# Tuning a minibinder against a PTS transporter subunit

The target was the PTS lactose/cellobiose transporter subunit IIA from Fusobacteriaceae.

Target sequence: MEEKELLSEEMLEKIMMGVAIAGTAKSLGKEALNQANQGDFQKARELFAEAKKSFVEVHGSHFDLIQKESSGEKVEICLLLIHMEDHIMTTGLFLDSLEDQINLIERVYKLEAKLK

Starting minibinder: SERSKRILEEKIAANREIKAGAEHAPLLREMAETAIRQQERLLRAGATLSAEETIELGMLVEVLQRALRREQRKAREQARRQ

Folding the sequences together gives this model.
Amino acid sequence: MEEKELLSEEMLEKIMMGVAIAGTAKSLGKEALNQANQGDFQKARELFAEAKKSFVEVHGSHFDLIQKESSGEKVEICLLLIHMEDHIMTTGLFLDSLEDQINLIERVYKLEAKLK
Amino acid sequence: SERSKRILEEKIAANREIKAGAEHAPLLREMAETAIRQQERLLRAGATLSAEETIELGMLVEVLQRALRREQRKAREQARRQ
């Protein structure tokens, strides 16, 4: 019996899409923080919304893999898959806290203005 | 951010070529469209790309270009059968 343990081309495509989408969402979130730190809270919240929109698109690839494994189909584990999951999880956590971070920065900004 | 802008424009252009070549490969076409949409968001935001993000965007283009070549070979083989 011939065993093929190579990552399928379709799997690689989905992994790299997931990596790229998570990376985009993370970069948009980082720019949102940059704008909040510069005092532009309207722009910061617009960029946060764009980051969330971007991140939602990763769910297609991620849910496909979860559904595939739940149906009993074997999902090959490789370093690229682990890298994609790491990107998704860390970006998700970052975005979950990002609105609170923007709100906190704005509170500090307003307090600093009062102390003048 | 000017360097990041040029990189994004380059990747968007490459993905547009992939999309144009994928007229008979709807899944590949949708992946290229998604990549373009995501990269246009970064471009509009003026986001700065890390070295890691730059590498990952390049890897995505390479992977989708390989997929395009595979689909084009399949299309030529199908046309020859007719």
């Amino acid at each position: 019996m011939e065993e093929k343990e190579l990552l399928s081309e379709e799997m690689l495509e989905k992994i790299m899409m997931g990596v790229a989408i998570a990376g985009t969402a993370k970069s948009l979130g980082k720019e949102a923080l940059n704008q909040a730190n510069q005092g532009d809270f309207q722009k910061a919240r617009e960029l946060f919304a764009e980051a969330k929109k971007s991140f939602v698109e990763v769910h297609g690839s991620h849910f496909d893999l979860i559904q595939k494994e739940s149906s009993g189909e074997k999902v090959e584990i490789c370093l690229l898959l682990i890298h994609m999951e790491d990107h998704i999880m860390t970006t998700g956590l970052f975005l979950d806290s990002l609105e609170d971070q923007i709100n906190l920065i704005e509170r500090v900004y307003k307090l600093e203005a009062k102390l003048k | 951010s000017e360097r990041s802008k040029r990189i994004l424009e380059e990747k968007i252009a490459a993905n547009r070529e992939i999309k144009a070549g994928a007229e008979h490969a709807p899944l590949l076409r949708e992946m290229a469209e998604t990549a373009i949409r995501q990269q246009e968001r970064l471009l509009r935001a003026g986001a700065t790309l890390s070295a890691e993000e730059t590498i990952e965007l390049g890897m995505l283009v390479e992977v989708l270009q390989r997929a395009l070549r595979r689909e084009q070979r399949k299309a030529r083989e199908q046309a020859r059968r007719q």

All structures and binding effects here are model predictions, not experimental findings.

## Along binder helices 2 and 3

In the first trial, with the binder carrying L57V and L60D, its predicted affinity fell sharply. On helix 3, L57 had grazed target A20, while L60 had rested against target M16 and M17. The variant could not be placed confidently on the target. Burying a charge against two methionines was a likely cause, though the mutations were not tested separately.

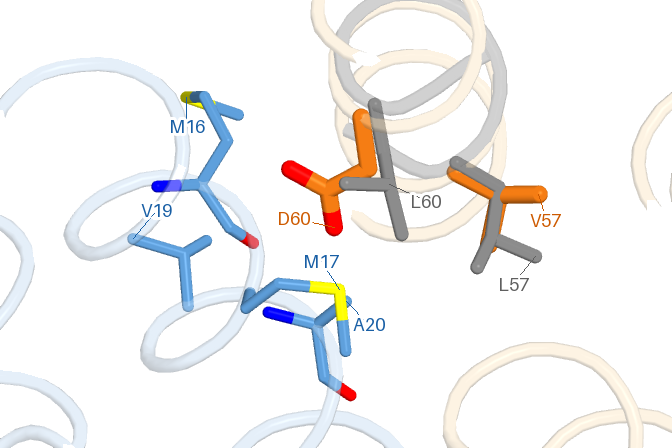
L60D and L57V overlaid on the earlier pose, with old side chains gray, new ones orange, and target M16, M17, V19 and A20 blue. Here and below, any dashes link polar atoms that lie close in one sampled model; the text goes by what most predictions agree on, which may be fewer bonds.

Carrying A67E, the binder was predicted to bind far worse than the incumbent, still the starting design. This helix 3 alanine had only brushed target E13. Glutamate brought a negative charge close to target E9 and E13, and binder R70 lost its salt bridges to both, suggesting that repulsion had disturbed the patch.

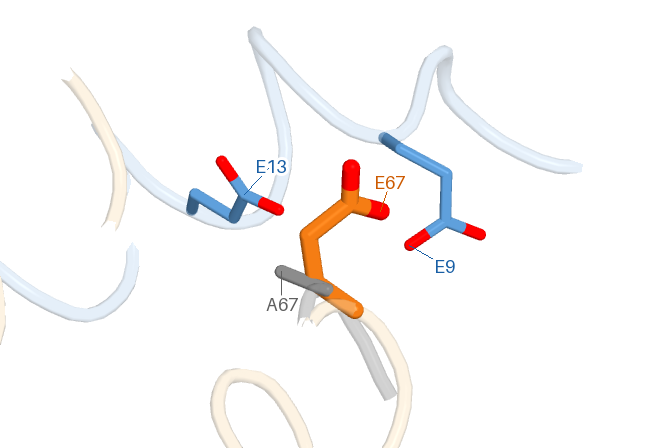
A67E beside target E9 and E13.

The sequence containing T34P bound far more loosely in the model. The threonine on helix 2 had leaned on target M17, and the variant had no reliable pose. Proline lacks the backbone NH needed for helical hydrogen bonding, so it probably distorted the helix.

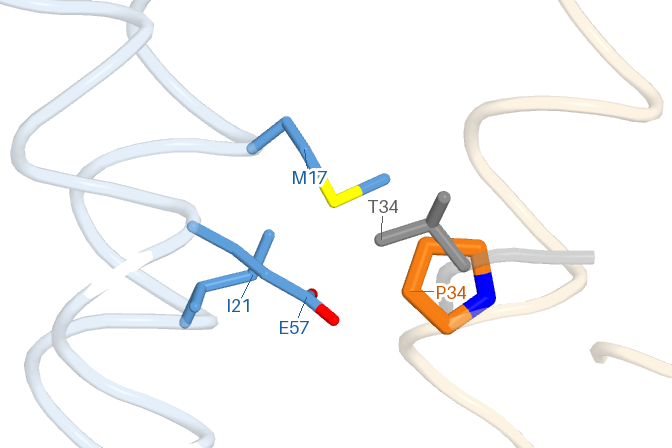
T34P with target M17, I21 and E57.

When the binder carried A67Y, its computed affinity dropped steeply. Tyrosine pressed against target E13, which alanine had scarcely reached. The ring may have crowded this acidic spot, but the contacts alone did not explain so large a loss.

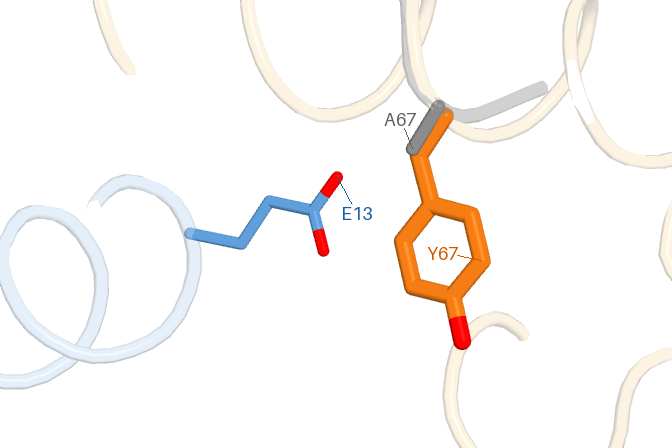
A67Y next to target E13.

With R70N, the binder was expected to bind worse than the incumbent. Arginine had reached from helix 3 to form salt bridges with target E9 and E13. The shorter, neutral asparagine managed only a hydrogen bond to E9, so the charge pairing appeared to matter.

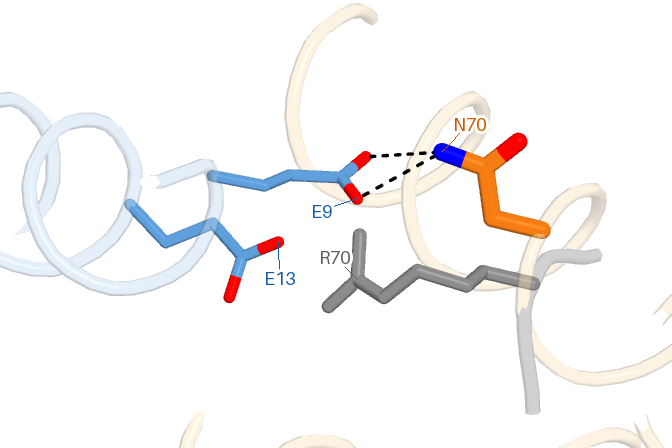
R70N with target E9 and E13.

The sequence containing A45Y was predicted to hold the target much more loosely. The helix 2 alanine had lightly touched target L28, E31 and L47, and with tyrosine no convincing complex emerged. There was probably too little room for a ring.

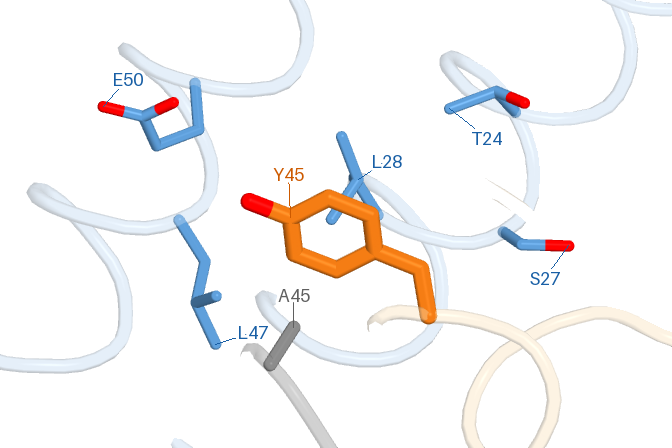
A45Y overlaid on the earlier pose, near target T24, S27, L28, L47 and E50.

## Binder helix 1, away from the contact face

Once the binder carried N15L, its predicted affinity rose, and this variant became the incumbent. Neither side chain made steady contact with the target, yet binder A35 now packed against target M17, and binder E56 against target H83. Leucine favors helices more than asparagine does, so it may have helped indirectly by steadying the fold.

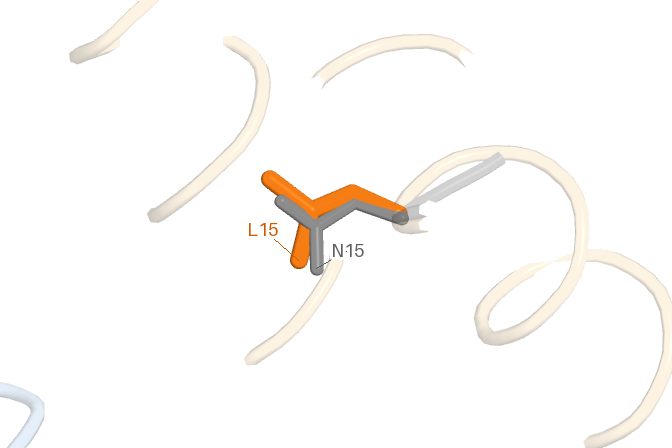
N15L, with no target residue close enough to be drawn.

## Around target M17, T24 and L28

Carrying L42Y and L64H, the binder bound far worse than the incumbent in the model. L42 on helix 2 had nestled against target T24, S27 and L28, while L64 on helix 3 had skimmed target E13 and M17. No dependable pose remained. Either tyrosine's bulk or histidine's polarity could have been responsible.

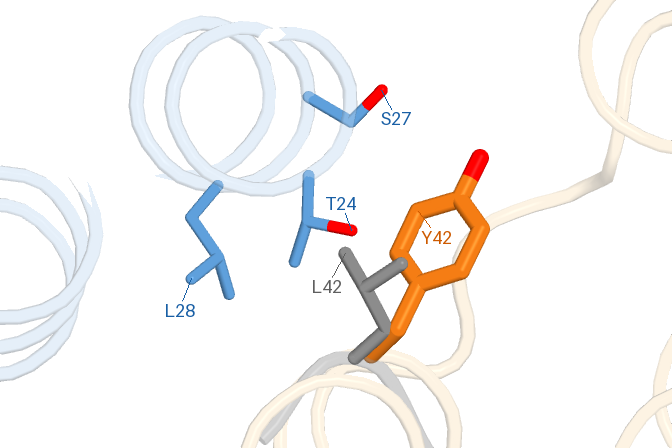
L42Y with target T24, S27 and L28.

The sequence containing Q39N and A67F was computed to bind more loosely. Shortening Q39 on helix 2 removed its faint contact with target A20 and T24. Phenylalanine lay against target E13, and binder A35 lost its packing on target M17. The result echoed the earlier enlargements of A67, although Q39N may have contributed.

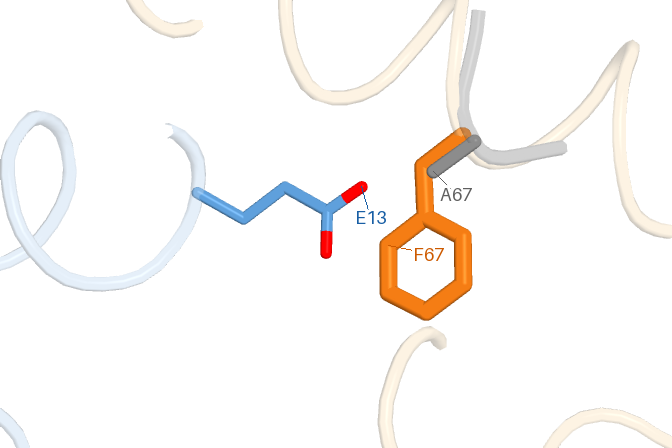
A67F beside target E13.

With the binder carrying L42V, predicted affinity held about steady, and the incumbent stayed. Valine kept the contact with target T24 but gave up S27 and L28. New contacts may have compensated: binder A47 met target E31, binder E53 met target G23, and binder T48 formed a backbone hydrogen bond with target S27.

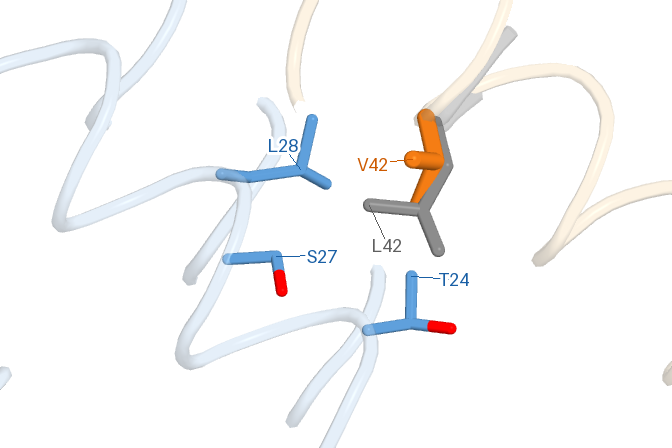
L42V with target T24, S27 and L28.

Bearing L60Q, the binder was predicted to bind far worse than the incumbent. Leucine had covered target M16 and M17, whereas glutamine touched M17 and A20. A new salt bridge from binder E53 to target K30 did not rescue it. Even an uncharged polar group seemed a poor partner for the greasy methionines.

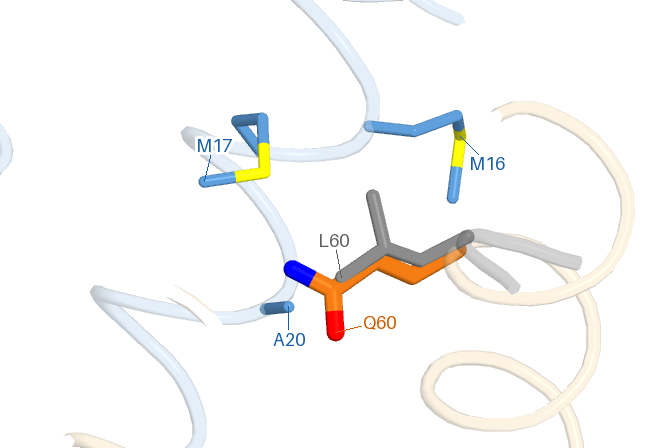
L60Q among target M16, M17 and A20.

The sequence containing T34I and A45G bound more loosely in the model. Both positions kept their contacts, I34 with target M17 and G45 faintly with target L28, E31 and L47. Binder A47 gained packing on target S27, but binder R41 and E56 lost theirs on target L28 and H83, respectively. Glycine may have loosened helix 2, though the trial isolated neither mutation.

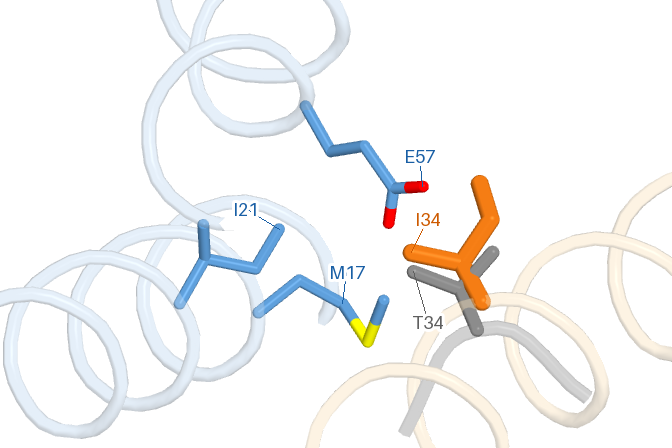
T34I with target M17, I21 and E57.

When the binder carried A35F and A67Y, its expected affinity plunged. A35 on helix 2 had sat against target M17, with A67 close to target E13, and the variant found no trustworthy pose. A67Y had already been very costly alone, so the effect of A35F remained unclear.

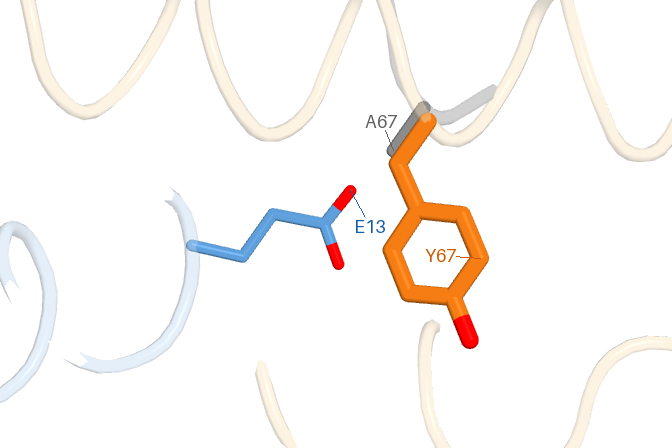
A67Y overlaid on the earlier pose, beside target E13.

## The target's acidic patches and the surface between them

Carrying L27R and E53F, the binder was predicted to bind better than the incumbent, and replaced it. On helix 2, L27 had made no lasting target contact, whereas arginine lay against target E10 and formed a salt bridge with E13. On helix 3, E53F traded a hydrogen bond to target S27 for packing across A20, G23 and T24, small residues that plausibly left room for a ring. Either mutation, or both, could have supplied the gain.

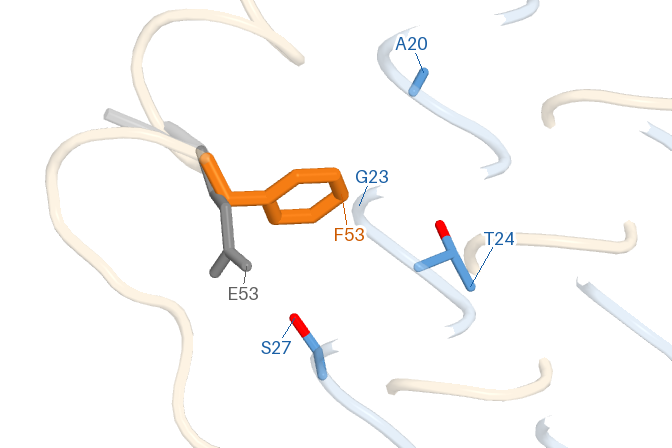
E53F with target A20, G23, T24 and S27.

The sequence containing R41E and G46L was modelled as binding far more loosely. R41 on helix 2 had formed salt bridges with target E50 and E57, and G46 in the following loop had grazed target E31. The variant could not be positioned with confidence. Glutamate may have repelled the acidic pair, or leucine may have strained a turn that needed glycine's flexibility.

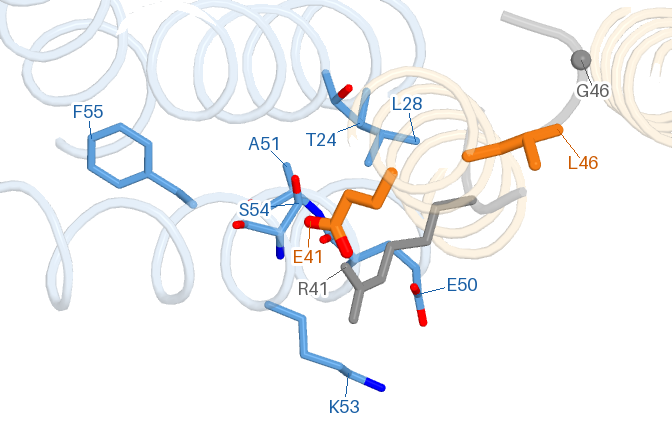
R41E and G46L overlaid on the earlier pose, with target residues including L28, E50, K53 and S54.

When the binder carried R41S and A47S, its computed affinity stayed about level, leaving the incumbent in place. S41 lost both salt bridges and only brushed target L28 and E50. In the loop, S47 remained in light contact around target S27 and E31. Those bridges thus looked dispensable, unless A47S had offset their loss.

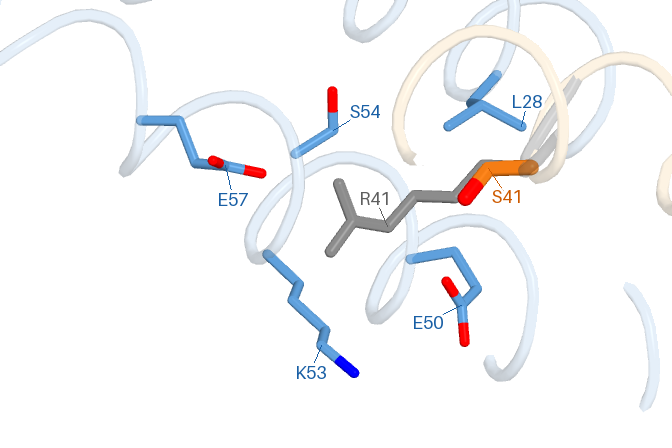
R41S with target L28, E50, K53, S54 and E57.

With A47V, the binder was expected to bind much like the incumbent, which was kept. Valine turned glancing contacts with target S27 and E31 into closer packing, but binder L42 lost touch with target S27. The two changes may have cancelled out.

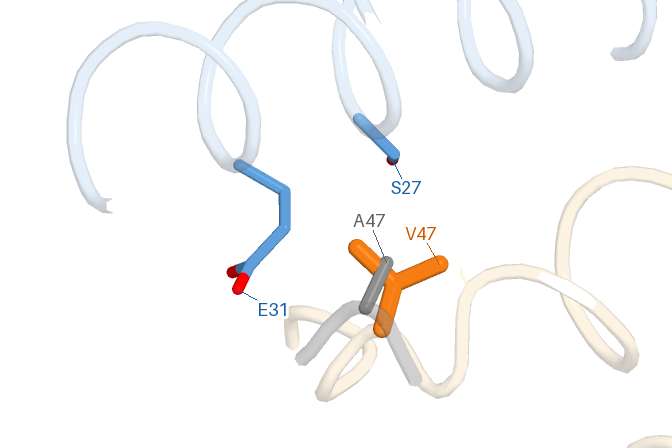
A47V beside target S27 and E31.

The sequence containing K19L and M31K bound with essentially unchanged predicted tightness and was not adopted. Position 19 on helix 1 had no steady target contact either way. On helix 2, K31 preserved methionine's packing against target E13 and M17 and added a salt bridge to E13. That may have offered little because binder R27 already paired with the same glutamate.

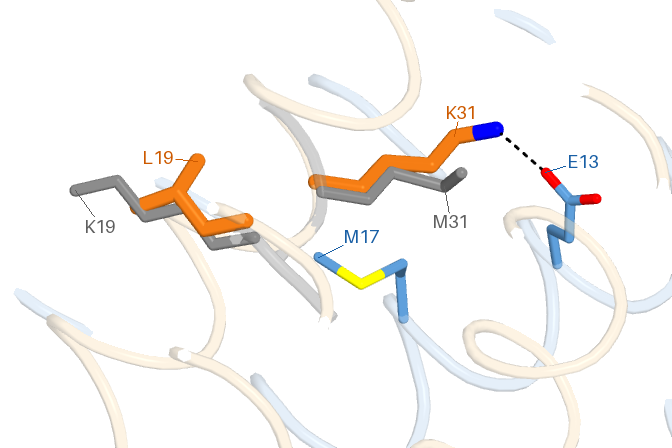
M31K and K19L, with target E13 and M17.

## The whole interface

The best design combined N15L, L27R and E53F. It had a confidently modelled interface and was predicted to bind far better than the start.

Final sequence: SERSKRILEEKIAALREIKAGAEHAPRLREMAETAIRQQERLLRAGATLSAEFTIELGMLVEVLQRALRREQRKAREQARRQ

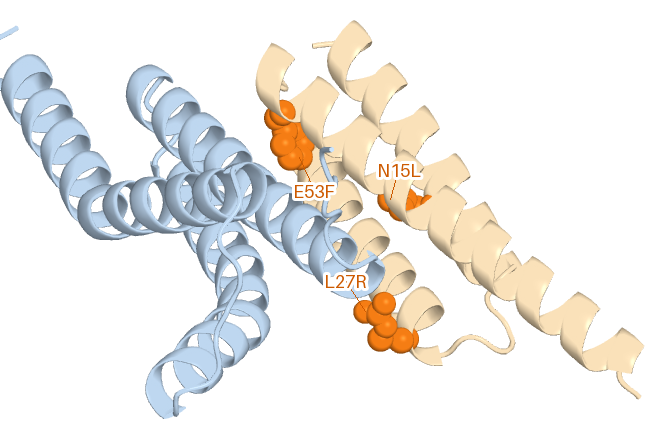
The final complex, with the target pale blue, the binder pale orange, and the side chains changed by N15L, L27R and E53F as orange spheres.

The predictions favored nonpolar cover for target M16 and M17, supplied by binder M31, T34, A35, M59 and L60, with polar replacements at 60 faring badly. They also favored positive charge facing target E9, E10 and E13. Binder R70 had direct support, while R27 helped as a pair with F53, whose ring covered target A20, G23 and T24. Away from the interface, leucine was preferred to asparagine at binder position 15.

Polar contacts completed the modelled site: binder R37 paired with target E57, binder Q38 hydrogen-bonded to target S54 and E57, and binder E56 to target H83 and H87, though none of the three was varied. There was some latitude for lysine at binder position 31, serine at 41, valine at 42, and serine or valine at 47.

The predictions favored keeping alanine at binder positions 45 and 67, where larger side chains did poorly, and keeping proline out of the middle of helix 2. They also argued against acidic side chains facing the target's glutamates, clearly at binder position 67 and tentatively at 41.